The target is an AAA family ATPase from Terriglobia, possibly a single domain of the full protein.

Target sequence: MAEAVIFVGLPGSGKTTYFQEHFAATHEHVSRDVQQSTAREAALIDECLRSGRSFVVDNTNATRAVRALYIRRAKAAGFRILSYFFDTPARTAIGRNNHRKDKRRIPVPAILKAAKHLEPPSLDEGIDEIETIRPEPDSDRETFTQPAS

The starting design is a 94-residue minibinder: QRILEAWVVIDKDGNFDMLVFLYEDNNDFEVASDPVDSKVASVTQIGRDGDIATFEIRYVDGSVTVVKAEEVEEYVDEDDDDGDVYTIFKVILQ

Here is the predicted structure of the unmutated complex.
Amino acid sequence: MAEAVIFVGLPGSGKTTYFQEHFAATHEHVSRDVQQSTAREAALIDECLRSGRSFVVDNTNATRAVRALYIRRAKAAGFRILSYFFDTPARTAIGRNNHRKDKRRIPVPAILKAAKHLEPPSLDEGIDEIETIRPEPDSDRETFTQPAS
Amino acid sequence: QRILEAWVVIDKDGNFDMLVFLYEDNNDFEVASDPVDSKVASVTQIGRDGDIATFEIRYVDGSVTVVKAEEVEEYVDEDDDDGDVYTIFKVILQ
């Protein structure tokens, strides 16, 4: 059975890394960062629904209203609906964002806005299964250094 | 505590939304948009020259600070059906 997987989580919560490690071999990657436009995102989803190809929506997806758009279409196409909730505290996500080496640091207010609007996913949205992901302790937190040396 | 970065956020109607301070320890930040515990009484845009805006910050103790901030991003709330646009200004610290 084809799957529509809806990620829910703040910027900096590790969603894309999780996709690459667990879904990239079997699921199409739907992400605003990849498609660069809402129209291209929608077109890829439409193609997946038409062809029976499993996909992951790797966006913040913070609200029930946004998730409902995906859920209605996927249920109408006979897809199983999974959600992965990346339960990363805002302070942790901000910390990871501020220590990024790449060029794309997200302004702290943008992460705070996402956190303010975040509604954890629930089965009453029509989701068949929810997995809560709490990533391994942030390796940046080993800044608590035990000076062995 | 030393401020490393600060931002002013303005909503689509031009109203103050939030003022964020990021302190020297990158996990330590303060938001001045919560009126219950905020030490900031108001933030008003009093000028603009290109991408640089001037803000007046009034504190509850009566003191006033004027800062310049550069527009760094227009934020569209991806989860808002109305497509609300917020403008994020990064404060130019001296």

The site on the target is mostly helical, including R32, A65, V66, L69 and residues between A90 and H117, with loops supplying T60, T63 and R105 to P107. Nothing here is measured: every structure and every effect on binding is predicted.

Each design makes swaps in the binder and is compared with the baseline, the best design up to that point.

## Design 1: position 17

Problem: What happens with D17I, in the second strand?

Solution: Predicted affinity decreases. D17 forms a salt bridge with the target's K113, whereas isoleucine finds no lasting partner. A hydrocarbon side chain cannot balance the lysine's charge, which probably explains the loss. The starting design remains the baseline.

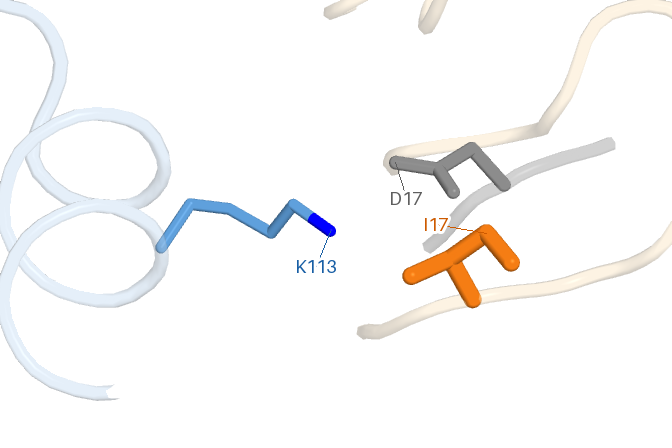
D17I beside the target's K113, with the old side chain gray, the new one orange and target residues blue. Here and below, any dashes link polar atoms that lie close in one sampled model; the text follows the consensus of the predictions, so the two can differ.

## Design 2: strands and loops

Problem: How does V20I+N27S+E73A+D79E fare?

Solution: The modelled interaction gets weaker. I20 keeps the target's P109 and L112 but loses V108, while positions 27 and 73 stay marginal. E79 adds a hydrogen bond to the backbone of the target's N61, and the binder's N26 gains one to N98. Extra hydrogen bonds evidently do not guarantee a gain, though no single swap can be blamed. The baseline stands.

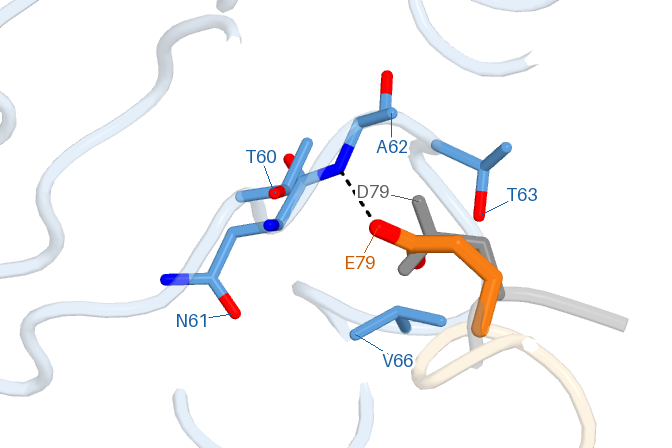
D79E with the target's T60, N61, A62, T63 and V66.

## Design 3: position 22

Problem: What does L22F do in the second strand?

Solution: It is predicted to impair binding severely. L22 only grazes the target's N98, and with phenylalanine the binder has no reliable placement, so there are no new contacts to interpret. The rigid ring may fit poorly here. Leucine stays.

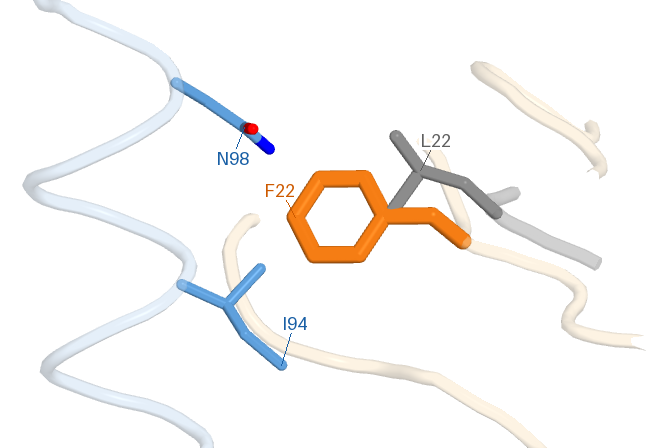
L22F near the target's I94 and N98.

## Design 4: two strands and a loop

Problem: What follows from V9T+D79T+D81P+I88V?

Solution: Predicted affinity increases. T9 rests on the target's P109 as valine did, while V88 gives up most of isoleucine's contact with P107 and P109. Position 79 leaves the target's A62 and V66, instead touching H117 and making a backbone hydrogen bond to T63. P81 lies against the target's A65 and V66, where aspartate had no stable contact.

The binder also settles differently: its L22, F29 and V31 gain the target's I94, A90 and L112 respectively, while its M18 leaves P109. Better nonpolar packing is a plausible cause, but the credit belongs to the set. All four swaps enter the baseline.

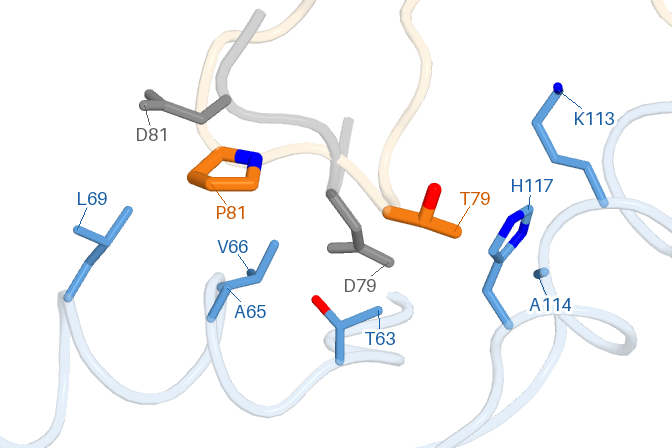
D79T and D81P with target residues including T63, A65, V66, L69 and H117.

## Design 5: position 5 and positions 75 to 78

Problem: Where does E5Y+Y75I+D77A+E78S lead?

Solution: The modelled interaction weakens. Y5 hydrogen-bonds to the target's R105, and I75 adds P109 to its contact with A110. However, A77 no longer reaches the target's K113, and S78 loses glutamate's salt bridge with R32 and hydrogen bond to T60. The newly gained contacts of the binder's L22, F29 and V31 also go. These losses seem to outweigh added packing around the target's P107 to P109, and the swaps are dropped.

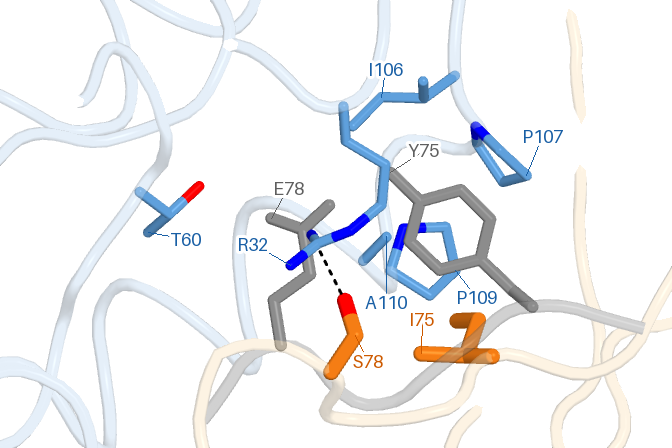
Y75I and E78S with target residues including R32, T60, P109 and A110.

## Design 6: position 80

Problem: What is the effect of the loop swap D80T?

Solution: Binding is predicted to improve. Both residues merely brush the target's V66, so the local contact does not explain it. Elsewhere, the binder's D34 gains a backbone hydrogen bond to K116, its T79 reaches K113, and its P81 reaches L69. Threonine, uncharged and branched, may favor a loop shape that seats its neighbors better. D80T joins the baseline.

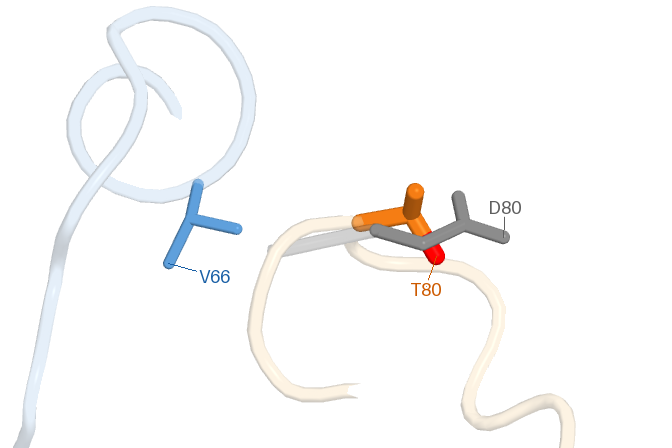
D80T beside the target's V66.

## Design 7: two loops and a strand

Problem: How does the binder respond to N26D+D28N+P81Q+Y86H?

Solution: Predicted affinity decreases sharply. D26 gains a salt bridge with the target's R91, but N28 loses one. Q81 keeps the target's L69 without A65, and H86 scarcely reaches K113, which tyrosine lay against. The binder moves, separating its E5 from R105 and its L22 from I94. Relocating a charge while thinning the packing appears costly, and the baseline is unchanged.

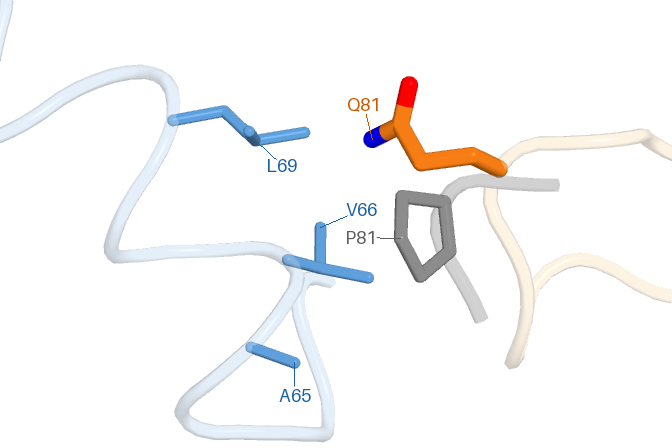
P81Q with the target's A65, V66 and L69.

## Design 8: position 22 again

Problem: What comes of L22Y?

Solution: The modelled interaction gets weaker. Tyrosine keeps leucine's contact with the target's I94 and adds a hydrogen bond to N98. Yet the binder's N27 loses I94, and its D34 loses the bond to K116. Taken with L22F, this suggests that an aromatic ring here disturbs the wider fit. Leucine is retained.

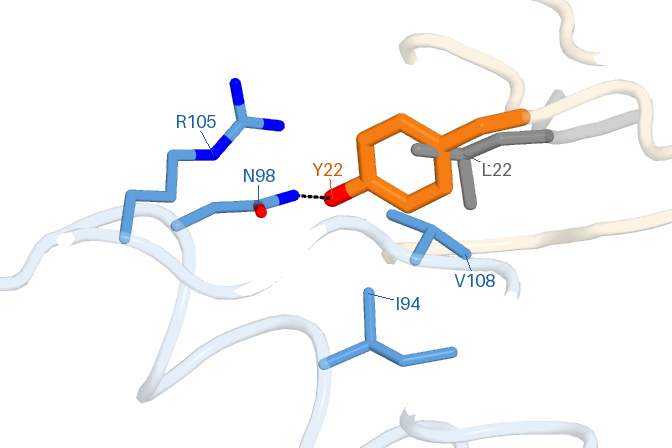
L22Y with the target's I94, N98, R105 and V108.

## Design 9: position 77

Problem: What does the loop swap D77W bring?

Solution: It is predicted to impair binding. Aspartate hardly meets the target's K113, whereas tryptophan spreads across P109, A110 and K113. Meanwhile the binder's L22 and N27 come away from I94, and its F29 from A90. The large ring may win local contact at the expense of another part of the interface. D77 stays.

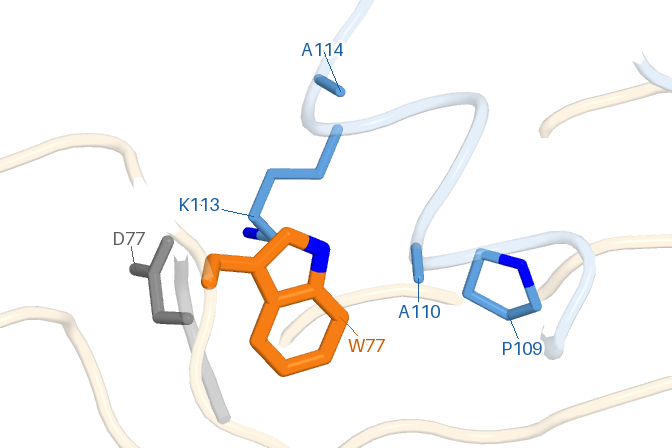
D77W with the target's P109, A110, K113 and A114.

## Design 10: positions 26, 73, 78 and 86

Problem: How does N26D+E73Y+E78D+Y86R compare with the baseline?

Solution: Predicted affinity decreases. Y73 gains a hydrogen bond to the target's R104, but D26 loses the backbone bond to R91. D78 keeps glutamate's charge yet seems too short to hold the target's R32 and T60. R86 replaces a ring lying against the target's K113 with a positive charge that may repel it. Any of these could contribute, and none is kept.

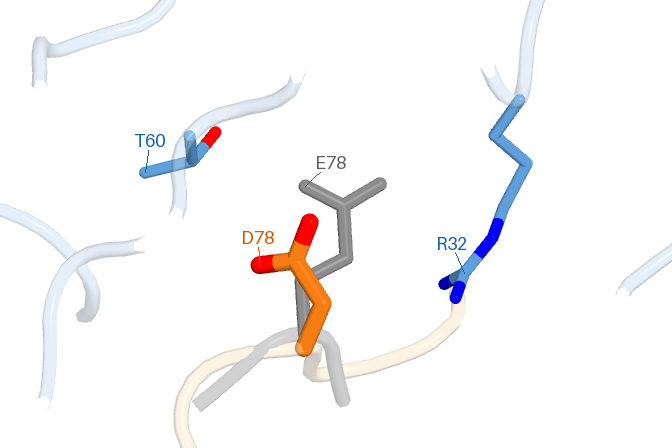
E78D with the target's R32 and T60.

## Design 11: position 33

Problem: What happens with S33W, in the third strand?

Solution: Predicted affinity is essentially unchanged. Serine's hydrogen bond to the target's K116 gives way to tryptophan's contact with L112. The binder's V31 loses L112, its D34 loses K116, and its N27 loses I94. The new nonpolar contact seems only to offset these losses, so the baseline holds.

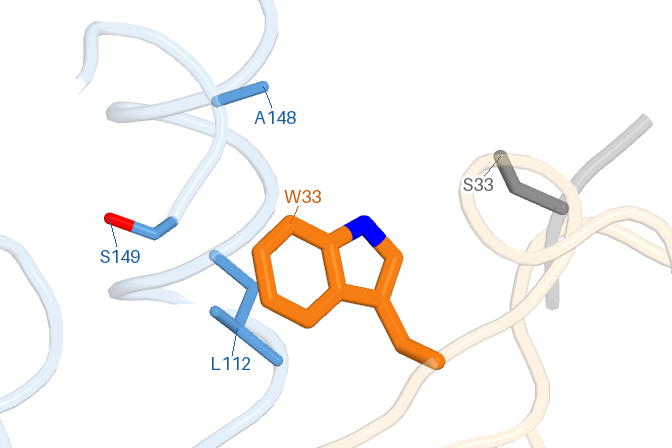
S33W with the target's L112, A148 and S149, the old binder superimposed on the new pose.

## Design 12: positions 22, 27, 78 and 86

Problem: What results from L22Y+N27Y+E78K+Y86I?

Solution: The modelled interaction becomes weaker. Neither new tyrosine keeps the contact with the target's I94, although Y27 makes a backbone hydrogen bond to R91. K78 reverses the charge and loses the target's R32 and T60, while I86 only skims K113. Salt bridges from the binder's E5 and D28 also disappear. The cost is probably shared, and the set is discarded.

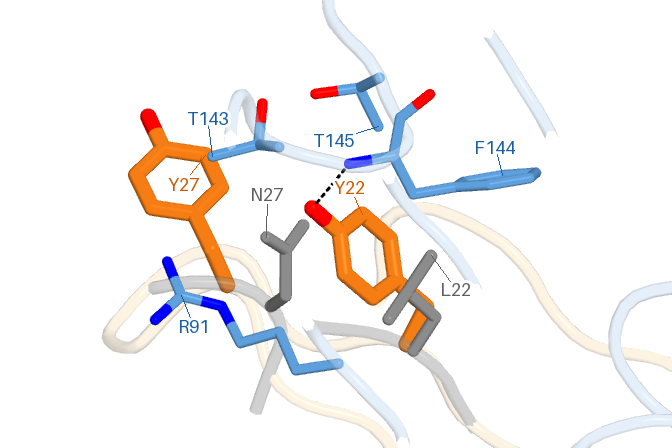
N27Y and L22Y with the target's R91, T143, F144 and T145, the old binder overlaid on the new pose.

## Design 13: positions 5, 22, 78 and 81

Problem: What does E5D+L22R+E78R+P81A do?

Solution: These swaps are predicted to impair binding. The shorter D5 loses the salt bridge with the target's R105, and R22 leaves the nonpolar I94. R78 brings a positive charge up to the target's R32, probably turning attraction into repulsion. A81 lacks proline's contacts with the target's A65 and L69. The baseline stays.

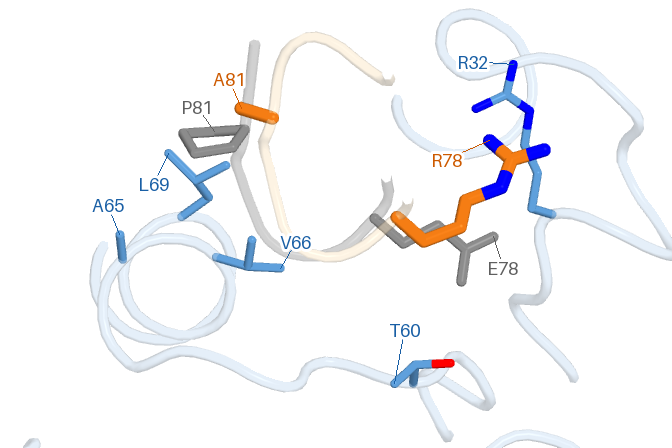
E78R and P81A with the target's R32, T60, A65, V66 and L69.

## Design 14: three strands

Problem: How does E5D+E73L+Y75L+Y86W turn out?

Solution: Predicted affinity decreases greatly. D5 again misses the target's R105, and L75 keeps A110 but loses P107. L73 and W86 preserve their predecessors' contacts with the target's P107 and K113. Farther away, the binder's S33 and D34 release K116, and its L22 releases I94. These scattered losses suggest poorer seating, without fully explaining the size of the drop. Nothing is carried forward.

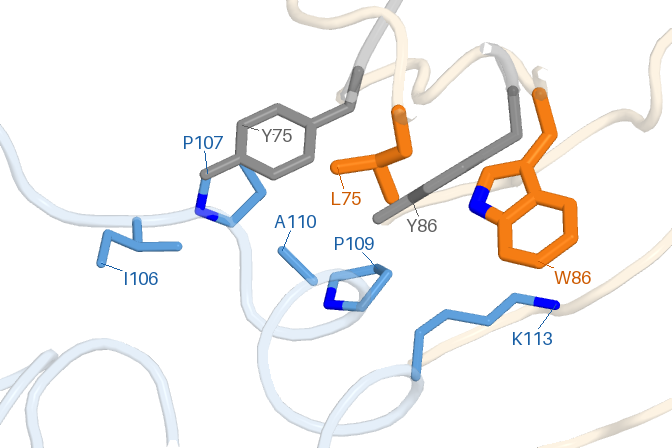
Y75L and Y86W with target residues including P107, A110 and K113.

## Design 15: positions 22, 29, 77 and 78

Problem: What is the outcome of L22F+F29L+D77S+E78Q?

Solution: The modelled interaction gets much weaker. F22 still meets the target's I94, but L29 loses phenylalanine's hold on A90, I94 and L112. S77 has no lasting contact, and neutral Q78 loses the bonds to the target's R32 and T60. Giving up both a nonpolar anchor and a salt bridge is a likely cause, though L22F is also unfavorable alone. The baseline remains.

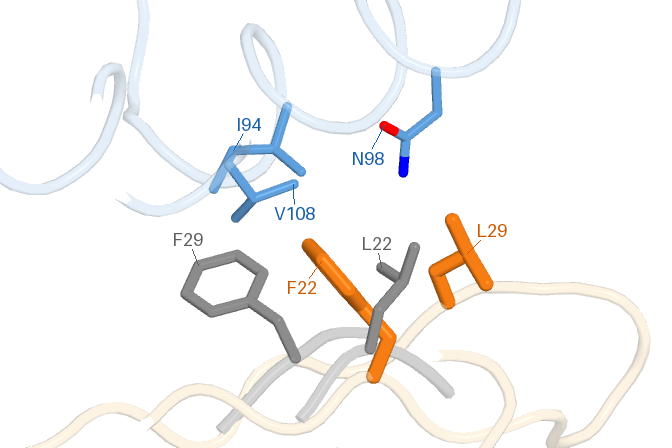
F29L and L22F with the target's I94, N98 and V108, the old binder superimposed on the new pose.

## What the predictions favor

Design 6 is the best overall, carrying V9T+D79T+D80T+D81P+I88V. Its interface is modelled with confidence, and its predicted binding is far stronger than the starting design's.

Final sequence: QRILEAWVTIDKDGNFDMLVFLYEDNNDFEVASDPVDSKVASVTQIGRDGDIATFEIRYVDGSVTVVKAEEVEEYVDETTPDGDVYTVFKVILQ

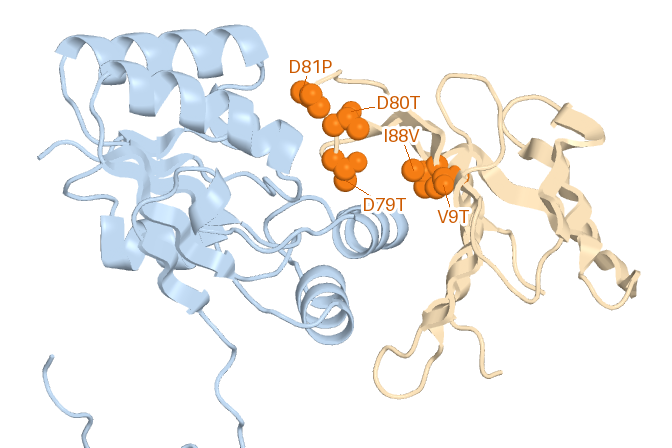
The final complex, with the target pale blue, the binder pale orange and side chains that differ from the start as orange spheres.

The predictions favor a nonpolar center. The binder's W7, M18 and V20 cover the target's V108, P109 and L112, its L22 and F29 meet I94, and its Y75 and Y86 lie against P107, A110 and K113.

Around this center, the target's positive residues suit acidic partners: the binder's D17 for K113, E78 for R32, E5 for R105 and D28 for R91. Only D17 is tested alone, but every design that replaces one of these does worse. At binder positions 79 to 81, the predictions prefer uncharged threonine, threonine and proline to the original aspartates, with proline against the target's A65 and L69.

They disfavor aromatic rings at binder position 22 and tryptophan at 77. On the weaker evidence of combined swaps, they also disfavor shortening E5 or E78, shrinking F29, and placing positive charge at 78 or 86.